Side-chain edits in a minibinder against a phage tail assembly protein

The starting design is a 93-residue minibinder for which modelling finds no dependable position on its target, a phage tail assembly protein from Enterobacterales (possibly one domain of it).

Target sequence: MQFTETGTLAYGVQHNGVIHRDFEIRLQTVGDEIEVVAEVGSDIVDANFTVHLLARTLLRLGSIPAEEITPELLKDNLIYEDYTALLKAGRGAKKKLMDMKNGSETTDSTASSSASSDSLKPTSDA

Starting design: EKYEIILFKSKNGSYIYLEIEESDEAGEGVDVYVVSFYFSDKNGNKKLLLRNFIFIDEDEEFENEEELIAELLDEAFYYNFYRFLLFIREFLQ

The two are predicted to dock like this:
Amino acid sequence: MQFTETGTLAYGVQHNGVIHRDFEIRLQTVGDEIEVVAEVGSDIVDANFTVHLLARTLLRLGSIPAEEITPELLKDNLIYEDYTALLKAGRGAKKKLMDMKNGSETTDSTASSSASSDSLKPTSDA
Amino acid sequence: EKYEIILFKSKNGSYIYLEIEESDEAGEGVDVYVVSFYFSDKNGNKKLLLRNFIFIDEDEEFENEEELIAELLDEAFYYNFYRFLLFIREFLQ
């Protein structure tokens, strides 16, 4: 299941001499966190861990090829205001999901029947 | 102001807790909160385990302080669920 938010960075990220500002970001999953821990460790404080997560959840940043949206690109080029914009957008995607659940939960029996045949990852409701 | 919440306490006197404090360095249109997870040994020596910056739309309203704290906890645990489980596992061994 993939919920996304789109937006435009204030400053943008430079890649090969071009500044890219349009983005689309998806919800982070437990799998993203697991992979980042394997890559950089679990006790990293602060922004480095978060930037690695952002590199995984950024579906699109201008016309930059997805495989080139790396933690290093973001660390080297993402200005603080744009960093906070991406984090706010991630929260916005989560809020979209919560709004859908609340509507679905208020019609509890229909929420059961609205479970689609889409291949959803089993969420271990932790 | 700071809010401290003890999450786990072991029989030998060590514990994991978190602190929540508002940052004076606000981003444009957001309030910034810092949620920090600490380990403290039985002698009071503490180690920072992880720290999150949570950005709340400054126009977002909460009924009371408890609702704000609950939202900040939800955000911190949502994005760090796996790392938090690893810290708990290490703490319990």

All structures and binding changes here are computed, and none is measured in the laboratory. Each mutant is built on, and compared with, the best design so far, called the reference. Edits always refer to binder residues.

(1) The predicted result of F55V is a large improvement. The binder now settles into place, with Val55 on its fourth strand resting against target Thr84, Leu87 and Lys88. A compact, branched side chain probably fits this helical surface where a phenyl ring is too bulky. This mutant becomes the reference.

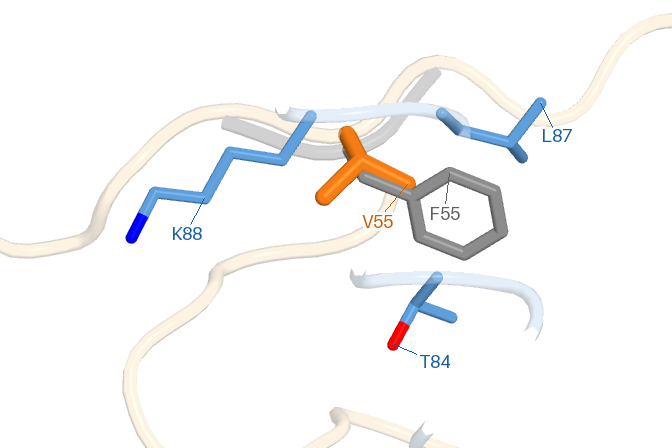
F55V beside target Thr84, Leu87 and Lys88, with the old binder laid onto the new pose; in close-ups the old side chain is gray, the new one orange and the target blue. In every panel, a dashed line is a polar contact in that particular model; a bond that most other predictions lack is treated as absent in the text.

(2) Were the binder to take on E25R, the expected result would be improved binding. Either loop residue lies against target Tyr80 and makes a backbone hydrogen bond to it, while the pose shifts and binder Tyr78 leaves target Leu27. These contacts do not explain the gain, though removing an acid near target Glu81 may help. The edit is kept.

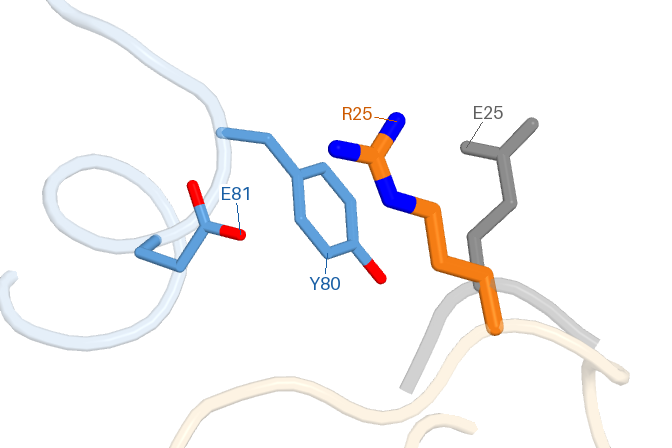
E25R with target Tyr80 and Glu81.

(3) Calculations indicate that L18I/N52R is neutral toward complex formation. Binder position 18 makes no lasting target contact either way. On the fourth strand, Arg52 hydrogen-bonds to target Thr50, which Asn52 only grazes, and binder Tyr78 and Tyr79 also gain contacts. The additions bring no net benefit, and the reference stands.

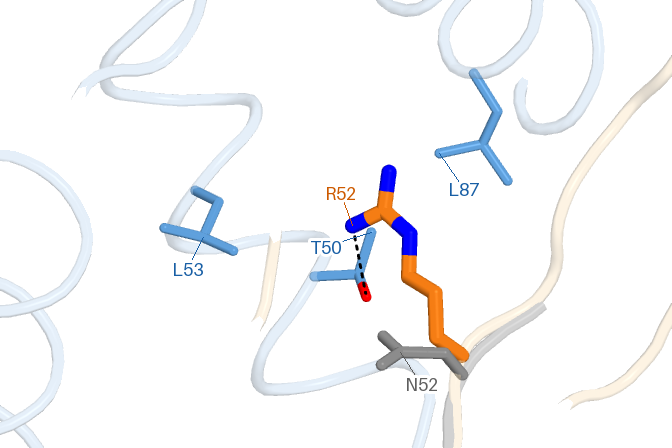
N52R with target Thr50, Leu53 and Leu87.

(4) Adding V55N/D57E should make binding much weaker. The binder no longer has a reliable placement, so the packing of its Val55 and the salt bridge from its Asp57 to target Lys88 both disappear. A polar amide plausibly suits target Leu87 poorly, but the longer acid may share the blame. Both edits are dropped.

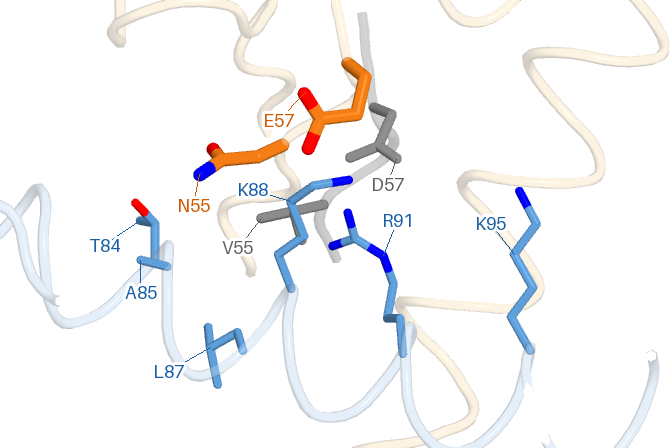
V55N/D57E with target Thr84, Leu87, Lys88 and Arg91.

(5) R25M/Y78Q is predicted to be highly detrimental. Binder Met25 spreads across target Tyr80, Tyr83 and Thr84 but lacks the backbone hydrogen bond of Arg25. On the binder's helix, Gln78 meets target Lys94, giving up the packing and hydrogen bond that Tyr78 makes with target Gln28. Binder Glu28 also approaches the like-charged target Glu81. Losing the aromatic anchor is one possible cause, and the pair is rejected.

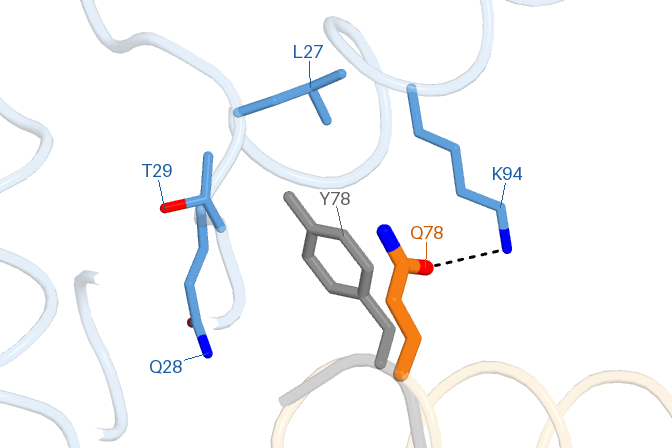
Y78Q with target Leu27, Gln28 and Lys94.

(6) S10G/E75D is a computed setback. Binder position 10 has no persistent target contact. On the helix, Asp75 retains the salt bridge of Glu75 to target Lys94 and adds one to target Arg91, yet other contacts lapse, including the backbone hydrogen bond between binder Arg51 and target Val45. The shorter acid may disturb the fit, or glycine may loosen the first strand. The reference is unchanged.

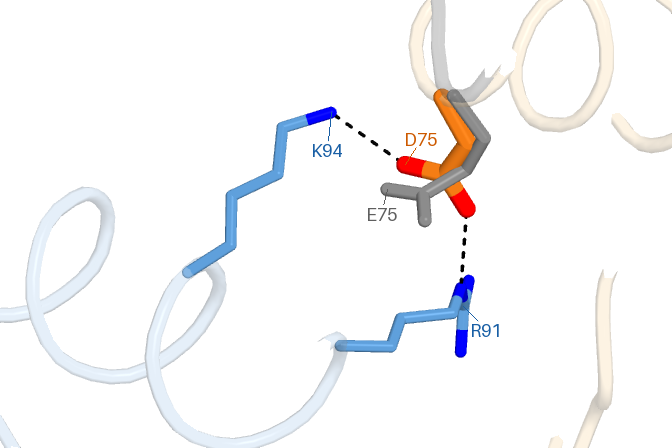
E75D with target Arg91 and Lys94.

(7) With E71K, the binder would suffer a large predicted loss of binding. Glu71, on its helix, lies along target Arg91 and forms a salt bridge with it, whereas Lys71 sets one positive charge beside another. Repulsion is the likely cause, and the salt bridge from binder Glu60 to target Lys95 goes too. The edit is discarded.

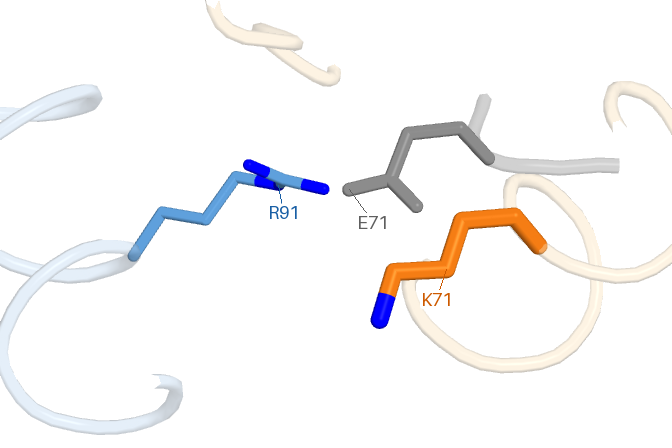
E71K with target Arg91.

(8) Modelling indicates that E71Y/Y82F strongly disfavors the complex, which no longer adopts a trustworthy pose. Tyr71 cannot supply the charge that pairs with target Arg91, and Phe82 removes the hydroxyl from a ring that rests on target Glu33, Ile34 and Val37. The preceding mutant makes the lost acid a likely contributor, although Y82F is not tested alone. Neither edit is kept.

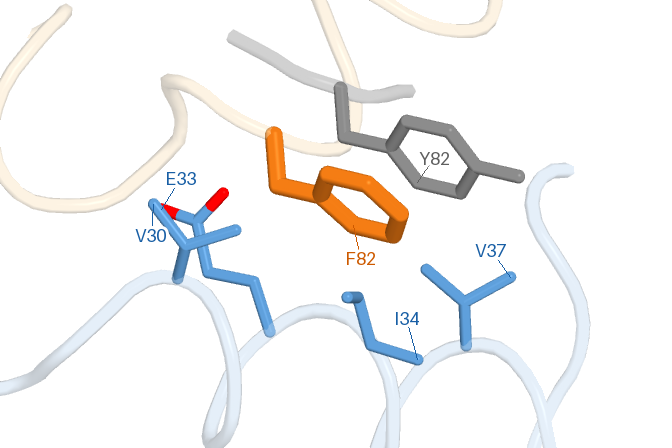
Y82F with target Val30, Glu33, Ile34 and Val37.

(9) Introducing E71D should weaken binding. Binder Asp71 preserves the salt bridge to target Arg91 but no longer lies along that side chain, and the backbone link between binder Arg51 and target Val45 is lost. Charge alone seems insufficient here, with the extra methylene of glutamate supplying reach and packing. Glu71 stays.

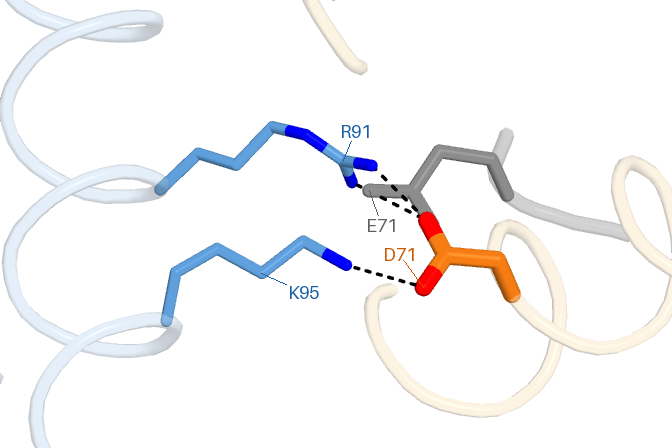
E71D with target Arg91 and Lys95.

(10) G27V/F53L is predicted to be beneficial. In the binder's loop, Val27 leans on target Tyr80, which glycine only brushes. On the fourth strand, Leu53 nestles among target Tyr80, Tyr83 and Leu87, whereas Phe53 scarcely reaches Leu87. Better hydrophobic packing probably outweighs the lost backbone hydrogen bond of binder Arg25, though the credit cannot be divided between the edits. This mutant becomes the reference.

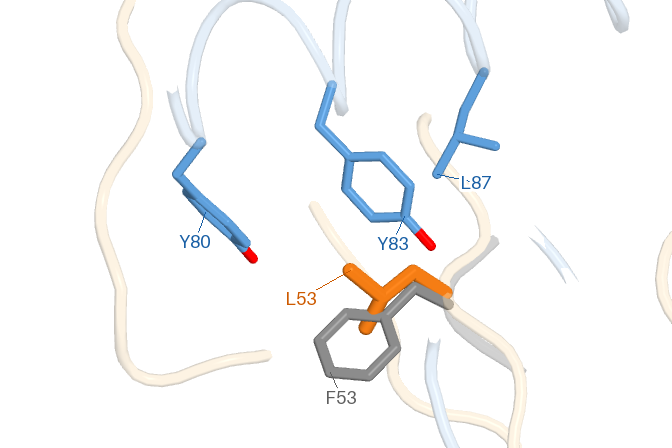
F53L with target Tyr80, Tyr83 and Leu87.

(11) Y79F amounts to a neutral change in the model. On the binder's helix, Phe79 keeps the packing and backbone hydrogen bond of Tyr79 with target Gln28 but loses the hydrogen bonds to the backbone of target Gly90 and Arg91. The hydroxyl appears dispensable, perhaps because water serves those groups equally well. The reference stands.

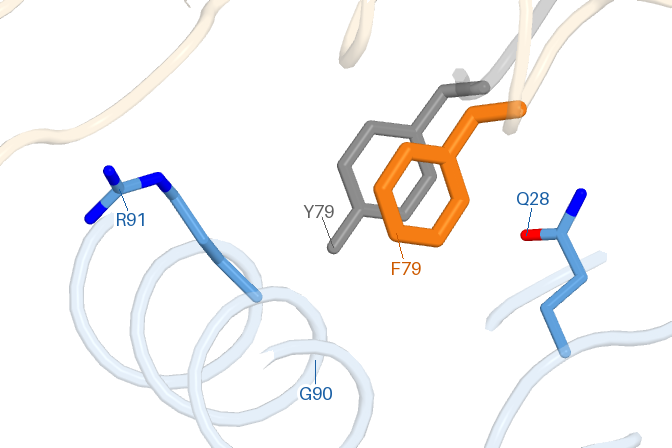
Y79F with target Gln28, Gly90 and Arg91.

(12) Were the binder to carry Y82L/R83I, a loss of binding would be expected. On its helix, Leu82 still touches target Glu33 and Ile34 but not Val37. Ile83 gives up the contacts of Arg83 with target Glu33, Val37 and the Ile44 backbone, lying instead on target Ser42, Val45 and Phe49 as the pose shifts. The larger originals probably span this surface better, and both remain.

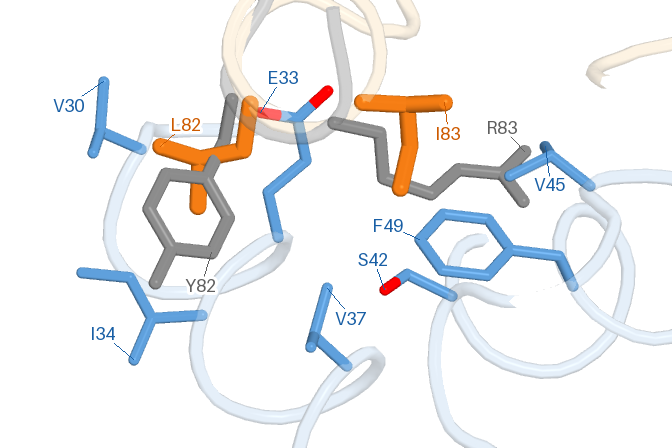
Y82L/R83I with target Glu33, Ile34, Val37, Ser42, Val45 and Phe49.

(13) Calculations show R25K/I56F to be neutral toward complex formation. Binder Lys25 rests on target Tyr80 as arginine does, and Phe56, on the fourth strand, takes over the contact of isoleucine with target Arg91. Each replacement seems to offer an equivalent surface, and neither is adopted.

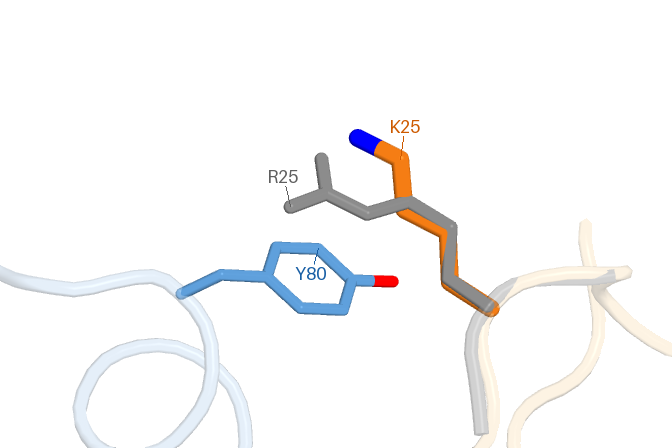
R25K with target Tyr80.

(14) R25I should leave binding about the same. The pose moves, but binder Ile25 still lies against target Tyr80. Positive charge thus seems unnecessary here, which suggests that the earlier gain comes from removing glutamate. Arg25 is retained.

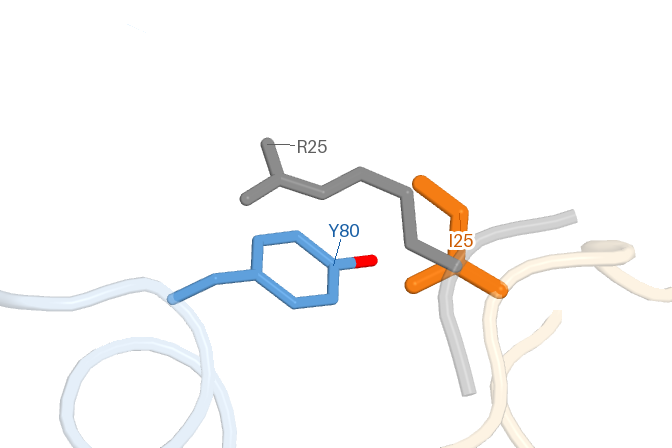
R25I with target Tyr80.

(15) For predicted binding, Y78A/N80A is detrimental. Binder Tyr78 contacts target Leu27 and Lys94 and hydrogen-bonds to the backbone of target Gln28, whereas alanine merely skims Lys94. Binder position 80 only grazes target Glu33 either way. Binder Tyr79 moves onto target Thr50 and Leu53, while binder Arg83 loses target Ser42 and Ile44. The missing ring is the likelier cause, though it is not isolated. The pair is dropped.

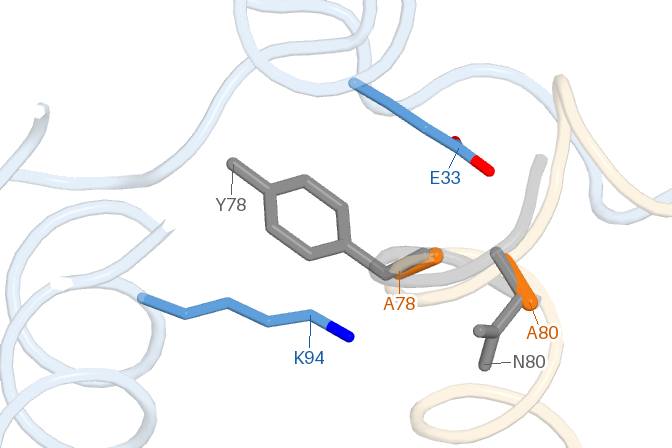
Y78A/N80A with target Glu33 and Lys94, the old binder laid onto the new pose.

(16) The computed verdict on L50V is a neutral change. Although the pose shifts, both residues on the binder's fourth strand only brush target Val45, so side-chain size probably matters little at this edge. The reference is unchanged.

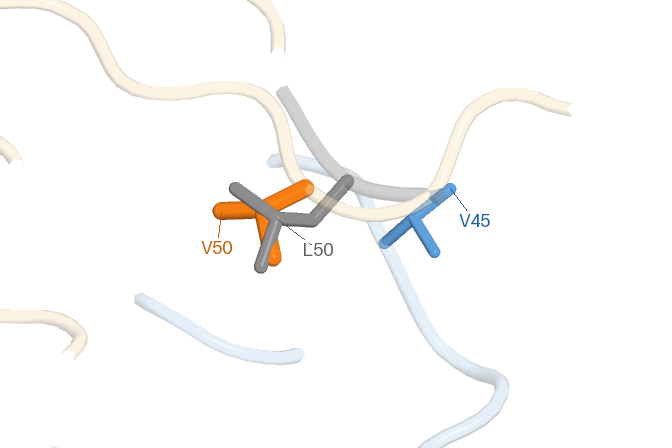
L50V with target Val45.

(17) A binder bearing F77N/N80Q would lose predicted binding. Its position 77 has no stable target contact before or after, and Gln80 hardly touches target Glu33, much like Asn80. The contacts do not explain the loss, although Phe77 may help hold the binder's helix against its own core. Both edits are rejected.

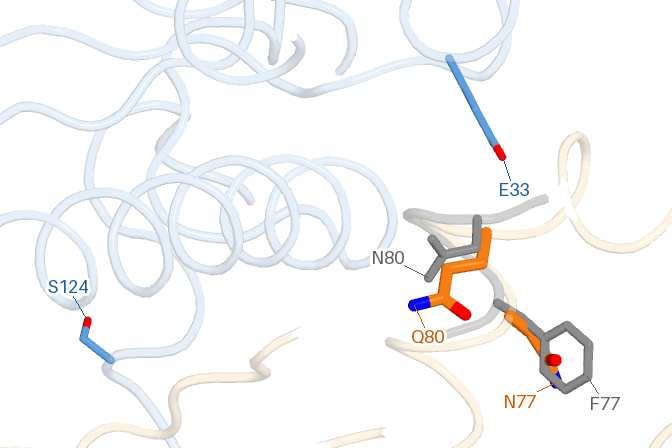
F77N/N80Q with target Glu33 and Ser124.

(18) Modelling indicates that Y79G neither favors nor disfavors the complex. Binder Gly79 gives up the tyrosine's hold on target Gln28, Gly90 and Arg91, keeping only glancing contacts. The pose shifts and binder Asn52 gains a hydrogen bond to target Thr50, which may compensate. Even the ring appears dispensable, but the reference keeps it.

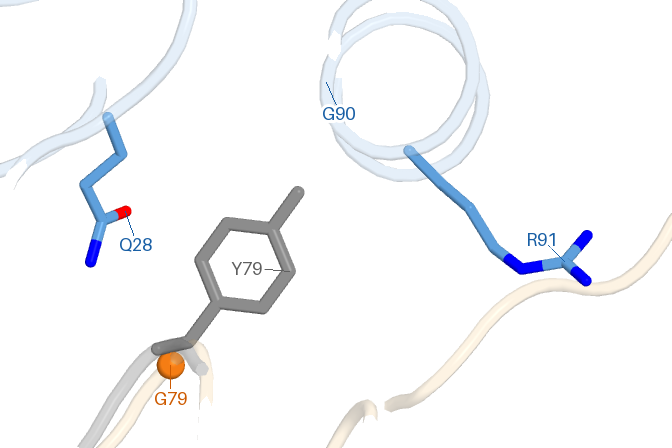
Y79G with target Gln28, Gly90 and Arg91.

(19) Adding R51E/E75M should make binding tighter. Binder Glu51 preserves the backbone-to-backbone hydrogen bond of Arg51 with target Val45. Binder Met75 trades the salt bridges of glutamate to target Arg91 and Lys94 for packing against both, while binder Tyr79 loses some contacts. Methionine may suit the aliphatic stems of these basic residues, but the charge reversal at position 51 could also contribute. Both edits are kept.

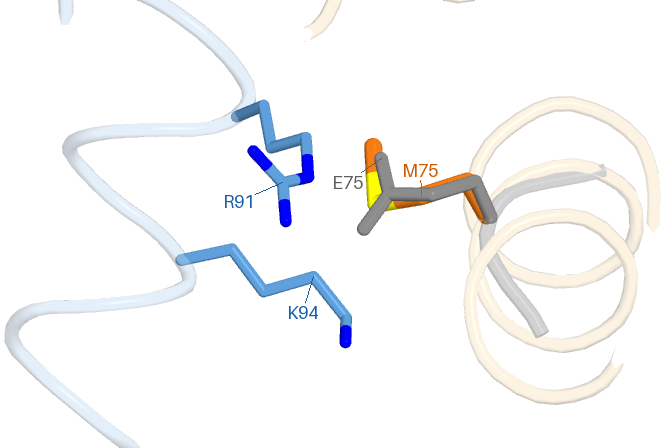
E75M with target Arg91 and Lys94.

This last mutant is the best design overall. It carries E25R/G27V/R51E/F53L/F55V/E75M, has a confidently modelled interface and is predicted to bind far better than the start.

Final design: EKYEIILFKSKNGSYIYLEIEESDRAVEGVDVYVVSFYFSDKNGNKKLLLENLIVIDEDEEFENEEELIAELLDMAFYYNFYRFLLFIREFLQ

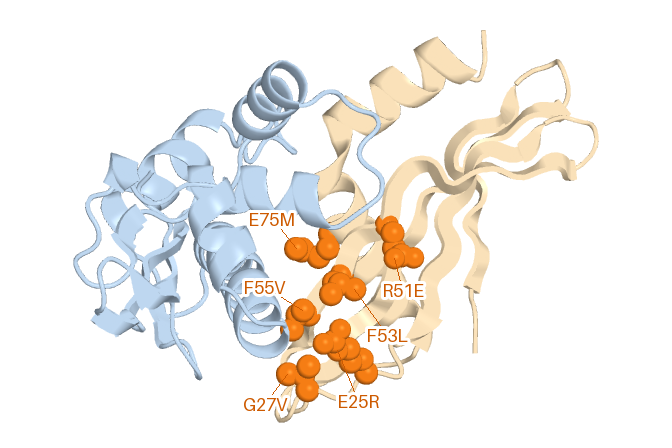
The final complex, with the target pale blue, the binder pale orange and side chains that differ from the start as orange spheres.

The predictions favor aliphatic side chains on the target surface running from Tyr80 to Lys88. Binder Val55 gives the clearest single gain, with Leu53 and Val27 helping as a pair, and binder position 25 accepts arginine, lysine or isoleucine. Beside this patch, the target's basic residues meet binder acids: Asp57 at Lys88, Glu60 at Arg91 and Lys95, Asp74 at Lys94 and, best supported, a full-length Glu71 at Arg91. Methionine serves well at binder position 75, so not every partner needs a charge.

The models also favor retaining large side chains on the binder's helix, with Tyr78 at target Leu27, Gln28 and Lys94, and Tyr82 and Arg83 around target Glu33 and Val37, although that evidence comes from paired edits. Binder positions 50 and 79 are tolerant. The choices to avoid in the binder are phenylalanine at 55, glutamate at 25, and a basic or shortened side chain at 71. Polar replacements for Val55 or Phe77 are suspect, and an added hydrogen bond or salt bridge does not by itself ensure better predicted binding.